# Editing a nanobody against a MarR family regulator

The target is a MarR family winged helix-turn-helix transcriptional regulator from Apilactobacillus kunkeei, possibly one domain of it: MHPTNLQNNLISMQISVIDFLTLFKDQEMFQKDIEHEFNIRRSTASTLLKRMEDKGLIRRAESNKDARQKQVILTDLAVQYEDDIQKFKVETQQQIHSFLSDEEYASLESSLDKIIKHMGD

The starting binder is a 118-residue nanobody (VHH): QVQLQESGGGLVQAGGSLRLSCAASGSISFYYLMGWYRQAPGKEREFVAAITQGGFTRYADSVKGRFTISRDNAKNTVYLQMNSLKPEDTAVYYCAVYSTFFVRRSYWGQGTQVTVSS

Here is the predicted structure of the unmutated complex.
């Protein structure tokens, strides 16, 4: 496994954490839930969440369920951040597709999928 | 490219049970959500249930307590156990997968018919 894969997983996990918390915004969510959902160690989750908090993407709040734990809550900035990232990815994908025929694009996607699958092993 | 294959649909009497399965194949290393939608004739496709990679679930209010979604991550397969079926559950049930690899994408199966008779 390359060190780059670990870094990419952390960046991808920030986006995935935003998606996860959005889906469950109607209940209290804690760091332990994120550890479980993404099958990551506590130290990895702590680093991820600290970085997200420093970026203003999450905040901590007191829990009604457990005074020893703080909720992890998305900010409005996180929602806009995710929307902006998705727009950029879609625009980039569309630009690449404009350079290629449909057949060439499908071949590119297949090749990239194979590479990523192999690297993830 | 993700391919989805549903199974388990059919005809059942009201009050009966069915179990739907959907196996996902292809480049699926980055699956985030798997779920089920349904569409009755002349109606819009509606959400039924979803399950996250870590096993957190959501259900439409109309099926809570009657339907149970589960997944087997090793087989990339999602299941929908449907109990206490009602005629209003009659619909084509579609498996859906949401992937976050590069851009958010949703993949849909071809659907499996569920018919609940009175």
């Amino acid at each position: 496994m390359h060190p780059t894969n670990l870094q990419n997983n952390l960046i991808s996990m920030q986006i995935s954490v935003i998606d996860f918390l959005t889906l469950f915004k109607d209940q209290e969510m804690f760091q332990k839930d994120i550890e479980h959902e993404f099958n990551i160690r506590r130290s990895t989750a702590s680093t991820l969440l600290k970085r997200m908090e420093d970026k203003g993407l999450i905040r901590r709040a007191e829990s009604n369920k457990d005074a020893r734990q703080k909720q992890v809550i998305l900010t409005d900035l996180a929602v806009q951040y995710e929307d902006d990232i998705q727009k950029f990815k879609v625009e980039t994908q569309q630009q690449i597709h404009s350079f290629l025929s449909d057949e060439e694009y499908a071949s590119l996607e297949s090749s990239l999928d194979k590479i990523i699958k192999h690297m993830g092993d | 490219q993700v391919q989805l294959q549903e199974s388990g649909g059919g005809l059942v009497q009201a009050g009966g049970s069915l179990r739907l399965s959907c196996a996902a194949s292809g480049s699926i290393s980055f699956y985030y959500l798997m779920g089920w939608y349904r569409q009755a004739p002349g109606k819009e496709r509606e959400f039924v249930a979803a399950i996250t990679q870590g096993g957190f679930t959501r259900y439409a209010d109309s099926v809570k307590g009657r339907f149970t979604i589960s997944r087997d991550n090793a087989k990339n397969t999602v299941y929908l156990q449907m109990n206490s079926l009602k005629p209003e559950d009659t619909a084509v049930y579609y498996c859906a997968v949401y992937s976050t690899f590069f851009v958010r994408r949703s993949y849909w199966g071809q659907g499996t018919q569920v018919t609940v008779s009175s």

Numbering is sequential along each chain, with no antibody scheme. All structures and binding outcomes here come from prediction, and none from measurement.

The site was mostly helical. CDR2 of the starting nanobody covered a hydrophobic patch formed by the target's F20, L23, F24 and M29, bordered by D26, D33, H36 and E37. CDR3 reached a more polar surface that included the target's D19, E82, Q86, K89 and Q93. Each variant was made from the running best and compared with it, beginning with the starting design.

## Q53R/T57K

With Q53R/T57K in CDR2, predicted affinity decreased. Q53 had hydrogen-bonded to the target's E37 through its backbone, while T57 only grazed the target's F24. The variant had no reliable pose, and these contacts do not reveal which added positive charge, if either alone, was responsible.

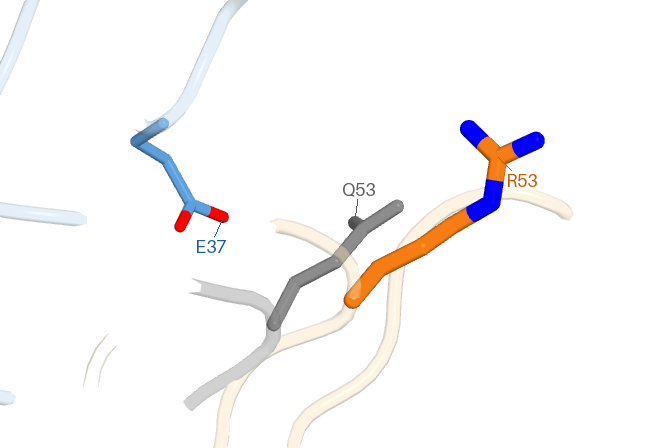
Q53R beside the target's E37, with the old side chain gray, the new one orange and target residues blue. Only one of the repeated predictions is pictured each time, with dashes for its possible hydrogen bonds; the text counts only contacts that most of the models share.

## V103M/R105I

The CDR3 pair V103M/R105I left predicted affinity about the same. M103 kept valine's packing against the target's K89 and Q93 but lost V90. I105 gave up arginine's salt bridge to the target's E109 and rested on Q93 instead. The binder's T100 and F101 also picked up the target's D19 and S12, respectively, so gains may have offset losses. The starting design stayed the running best.

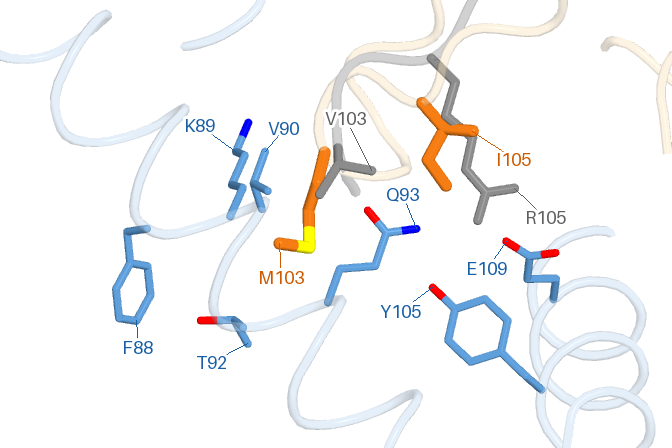
V103M/R105I with target residues including K89, V90, Q93 and E109.

## Q53Y/F56I

Q53Y/F56I was predicted to bind far worse. Alongside the backbone bond from Q53 to the target's E37, the F56 ring had lain against the target's F20, F24, M29, D33, H36 and E37. Isoleucine is hydrophobic too, but its smaller, branched shape may cover that surface poorly. No placement was dependable, and the tyrosine could also have contributed.

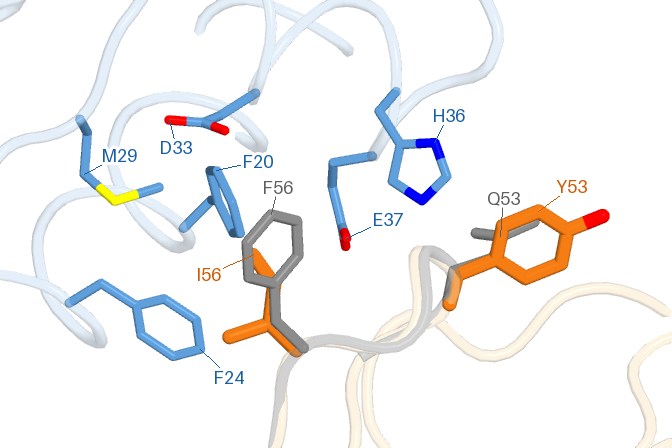
Q53Y/F56I laid onto the earlier design's pose, with the target's F20, F24, M29, D33, H36 and E37.

## Y32I/G54S

The modelled interface deteriorated with Y32I/G54S. Y32 in CDR1 had no steady target contact, whereas the backbone of G54 in CDR2 hydrogen-bonded to the target's H36 and E37. Glycine permits close approaches and backbone angles that other residues resist, so even serine might disturb those bonds. The resulting pose was too uncertain to check this.

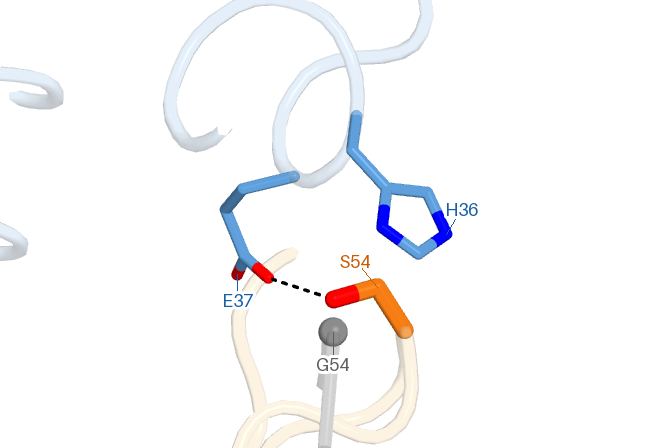
G54S next to the target's H36 and E37.

## Q53D/F102G

Predicted affinity decreased for Q53D/F102G, and the complex could not be modelled with confidence. Aspartate put a negative charge at a position whose backbone had bonded to the target's acidic E37. In CDR3, F102 had packed against the target's Q93 and made a backbone hydrogen bond to K89. Charge repulsion or a floppier loop could each explain the decline.

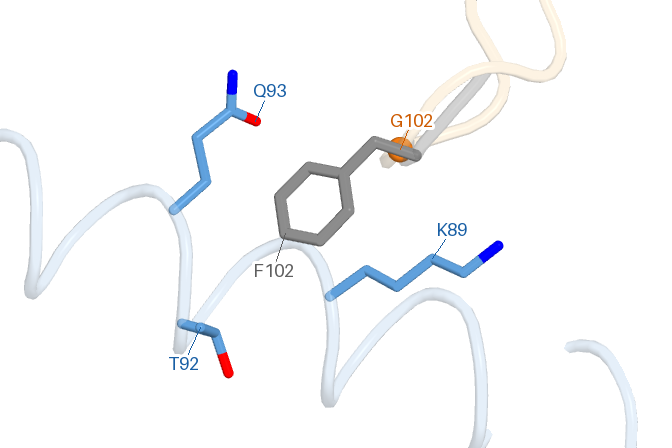
F102G with the target's K89, T92 and Q93.

## G55Y/R58F

G55Y/R58F, both in CDR2, made the modelled interface deteriorate sharply. R58 had packed against the target's L23 and F24, hydrogen-bonded to the L23 backbone and formed a salt bridge with D26. Phenylalanine can pack, but its side chain offers neither polar interaction. Tyrosine also added bulk where G55 had only brushed the target's E37. No credible pose emerged to separate these effects.

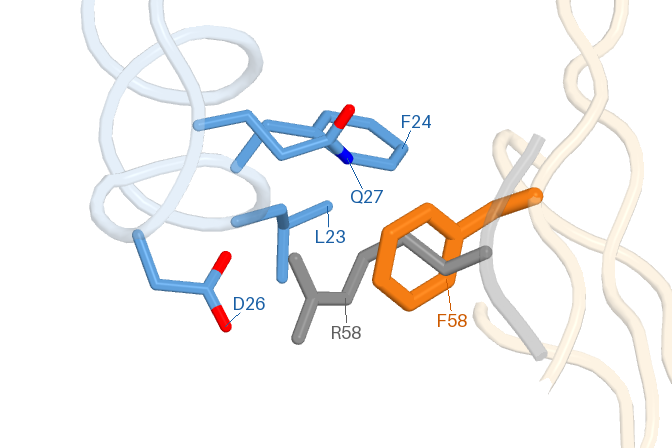
R58F with the target's L23, F24, D26 and Q27.

## T52V/R104H

The T52V/R104H variant was predicted to bind much worse. T52 in CDR2 had packed against the target's F20, F24 and E37 while hydrogen-bonding to E37, and valine keeps its shape but lacks the hydroxyl. R104 in CDR3 had formed salt bridges with the target's D19 and E82, which a shorter, mostly neutral histidine would struggle to maintain. Either loss might matter, though the variant's position remained unresolved.

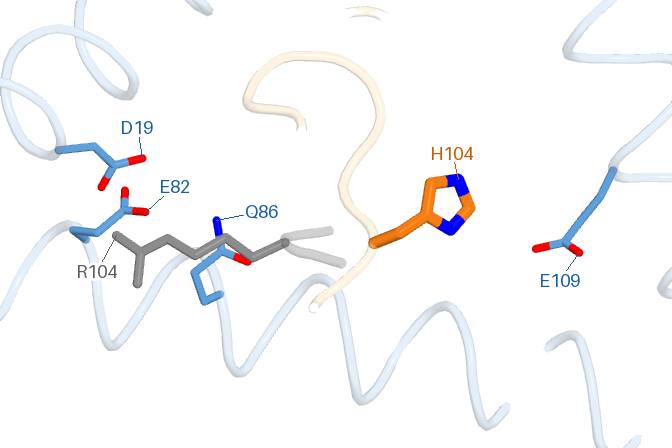
T52V/R104H laid onto the earlier design's pose, showing R104H with the target's D19, E82, Q86 and E109.

## T52N/F56R

Predicted affinity was essentially unchanged by T52N/F56R, although the nanobody shifted. N52 now hydrogen-bonded to the backbone of the target's E37, and R56 left the hydrophobic patch to bond with and pack against N39. The binder's G54 lost its bonds to the target's H36 and E37, and R58 lost its bond to L23.

In exchange, CDR1 gained hydrogen bonds from S29 to the target's D113 and from Y32 to E37. A different pose therefore seems able to compensate for losing the ring at 56. The variant was not carried forward.

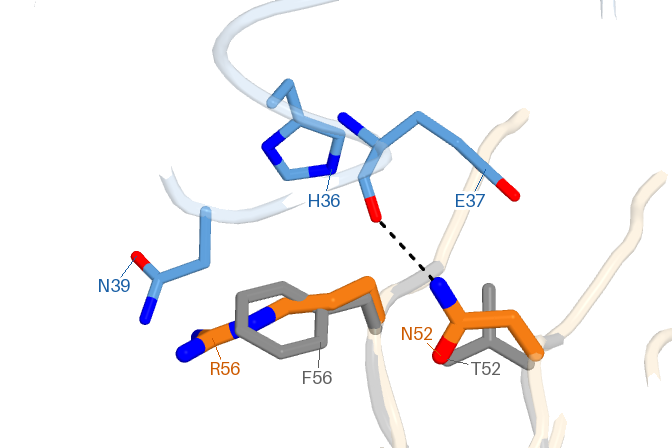
T52N/F56R with the target's H36, E37 and N39, the old binder laid onto the new pose.

## L33E/G54S

Predicted affinity decreased steeply with L33E/G54S, which had no trustworthy pose. L33 in CDR1 had packed against the target's L23, and glutamate is a poor chemical match for that greasy neighbor. Serine again replaced the glycine bonded to the target's H36 and E37. The larger drop than with Y32I/G54S suggests a cost from L33E, but neither variant isolated an edit.

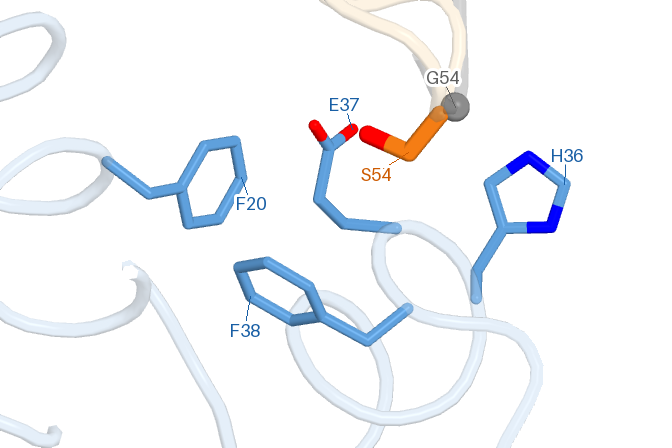
L33E/G54S laid onto the earlier design's pose, showing G54S with the target's F20, H36, E37 and F38.

## Q53R/F102D

Q53R/F102D caused a large deterioration in the modelled interface. Q53 had contacted the target's E37 through its backbone, which arginine could in principle retain. Aspartate replaced the ring lying on the target's Q93, and might be unwelcome near a surface carrying D19 and E82, despite the nearby K89. With the docking uncertain, that remains a guess.

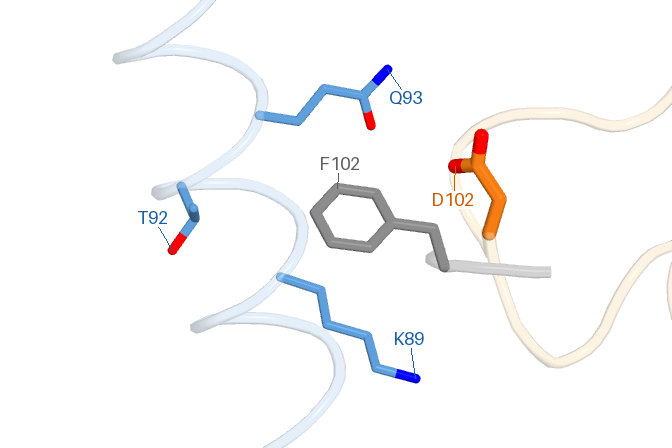
Q53R/F102D laid onto the earlier design's pose, showing F102D with the target's K89, T92 and Q93.

## F56L/F101L

Exchanging rings for leucines in F56L/F101L gave a design predicted to bind worse. F56 had spread across the patch around the target's F20 and F24, and F101 in CDR3 had packed against the target's I116. No firm pose was found. As with isoleucine at 56, hydrophobicity may not have been enough without a broad, flat ring, though F101L could share the blame.

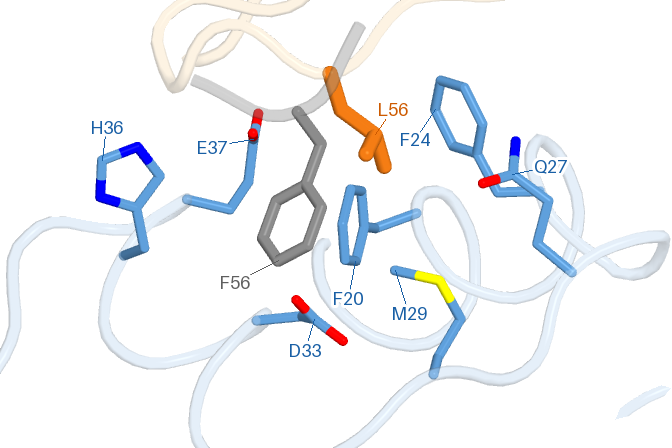
F56L with target residues including F20, F24, M29 and E37.

## R58K/Y98S

The modelled interface improved with R58K/Y98S. K58 preserved the packing against the target's L23 and F24 and the hydrogen bond to the L23 backbone, though the D26 salt bridge was absent. Unlike phenylalanine, lysine still offers a long chain ending in a hydrogen-bond donor. Neither Y98 nor S98 in CDR3 touched the target steadily, so the contacts do not explain the gain. Both edits entered the running best.

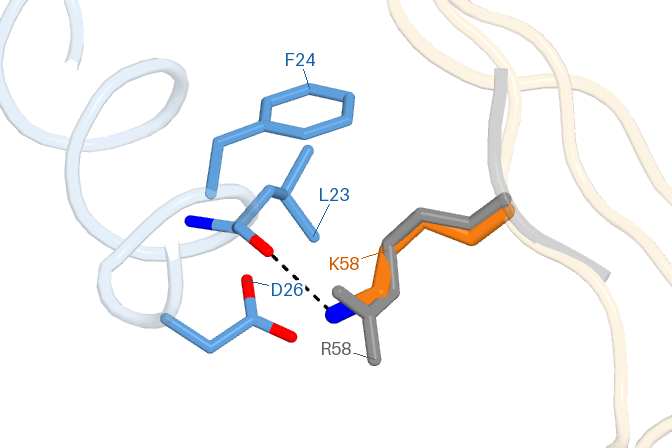
R58K with the target's L23, F24 and D26.

## L33I/T52P

With L33I/T52P, predicted affinity decreased greatly and no convincing pose remained. In the running best, T52 packed against the target's F20 and F24 and hydrogen-bonded to E37. Proline, like valine, cannot donate that side-chain bond, whereas asparagine had found another polar contact. Proline also constrains the backbone, and isoleucine may have fitted the target's L23 less well than L33 did.

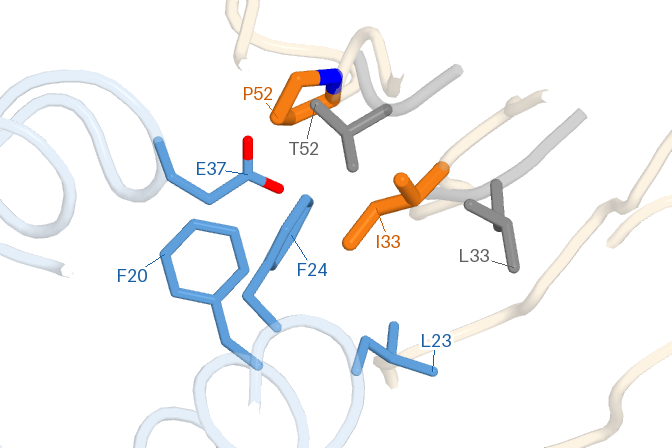
L33I/T52P with the target's F20, L23, F24 and E37.

## Q53R/R105E

Q53R/R105E was predicted to bind better. By now Q53 only skimmed the target's E37, and R53 did likewise. R105 had lightly touched the target's Q93, while E105 lightly touched K89. The pose shifted, losing the packing of the binder's T52 on F20 and V103 on Q93, along with its R104 salt bridge to D19.

Glutamate near the target's lysine may be electrostatically favorable, but the contacts give no clear explanation. Q53R had appeared in poorer variants, so its effect may depend on its partners. This pair was carried into the new running best.

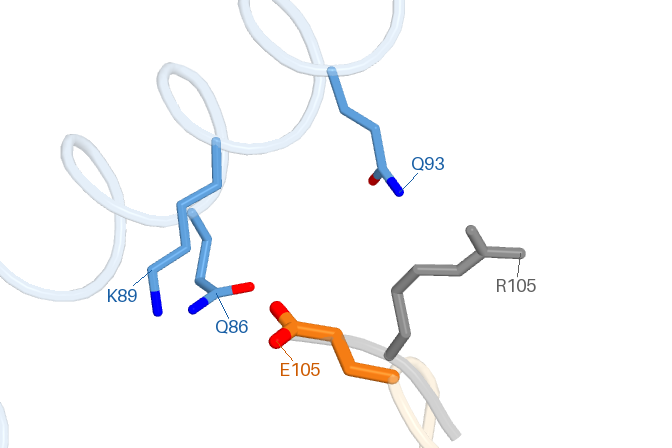
R105E with the target's Q86, K89 and Q93.

## Y32P/G54E

The modelled interface deteriorated severely with Y32P/G54E, leaving the binder's placement in doubt. Y32 had come to pack against the target's F38, and G54 still bonded to H36 and E37. Glutamate at 54 would add bulk and negative charge beside E37, while proline could distort CDR1. Every variant replacing G54 was predicted to bind worse, although each carried another edit.

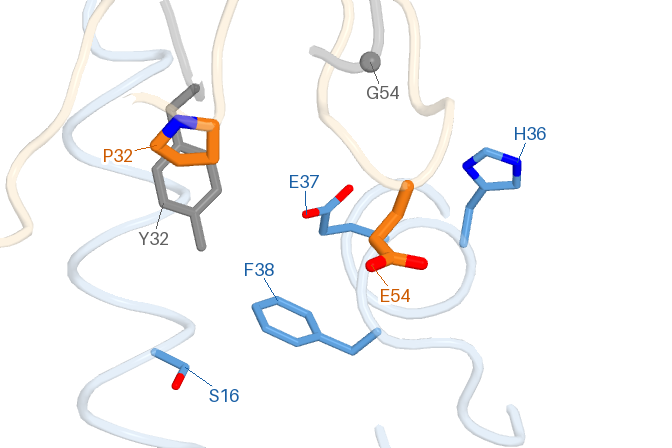
Y32P/G54E with the target's S16, H36, E37 and F38.

## Y32K/F102S

Predicted affinity increased with Y32K/F102S. Y32 had packed against the target's F38, but K32 made only glancing contact with S16 and E37. F102, by then lying against the target's D19, E82 and Q86, became a serine that just brushed Q86. Meanwhile the binder's E105 gained a salt bridge with the target's K89.

Removing the rings may have let the loops settle differently, and a neutral polar serine may suit this acidic surface better than aspartate without loosening the loop as glycine would. Neither edit can be credited alone, and both were kept.

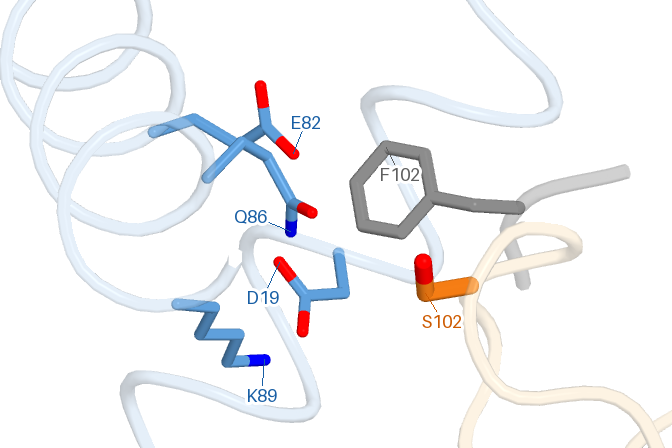
F102S with the target's D19, E82, Q86 and K89.

## What this target wants from a binder

The best design overall carried Y32K/Q53R/R58K/Y98S/F102S/R105E. It had a confidently modelled interface and was predicted to bind far better than the start.

Its sequence is: QVQLQESGGGLVQAGGSLRLSCAASGSISFYKLMGWYRQAPGKEREFVAAITRGGFTKYADSVKGRFTISRDNAKNTVYLQMNSLKPEDTAVYYCAVSSTFSVRESYWGQGTQVTVSS

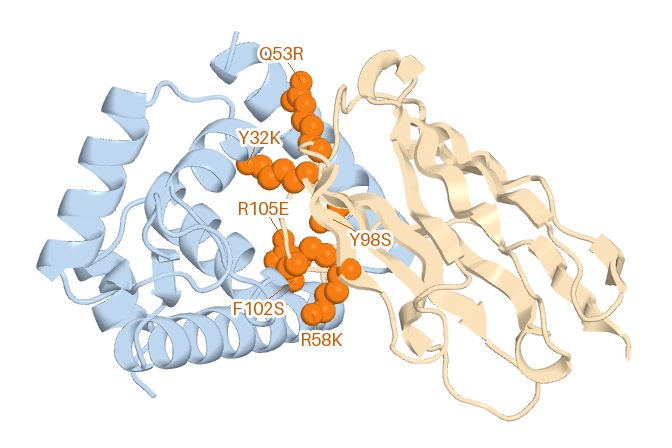
The whole final complex, with the target pale blue, the binder pale orange and side chains that differ from the start as orange spheres.

The predictions favor a CDR2 fitted closely to the target's hydrophobic patch and E37. That means a small hydrogen-bonding side chain at binder position 52, glycine at 54 for backbone bonds to H36 and E37, and an aromatic ring at 56 over F20, F24 and M29. Position 58 appears to want a long, positive side chain: in the final model, K58 packed against the target's L23, bonded to its backbone and formed a salt bridge with D26. Leucine at binder position 33 also covered L23.

In CDR3, the final model favored a ring at 101 against the target's D19, F20, E37 and F38, a small polar residue at 102, and an acid at 105 facing K89. The binder's I28 and Y107 met the target's D113 through packing and a hydrogen bond, respectively, though neither was tested by an edit.

The predictions argue against side chains at 54, aliphatic replacements at 56, loss of hydrogen bonding at 52 or 58, replacing L33, and proline at 32 or 52. Because every variant paired its edits, these preferences are inferences from combinations.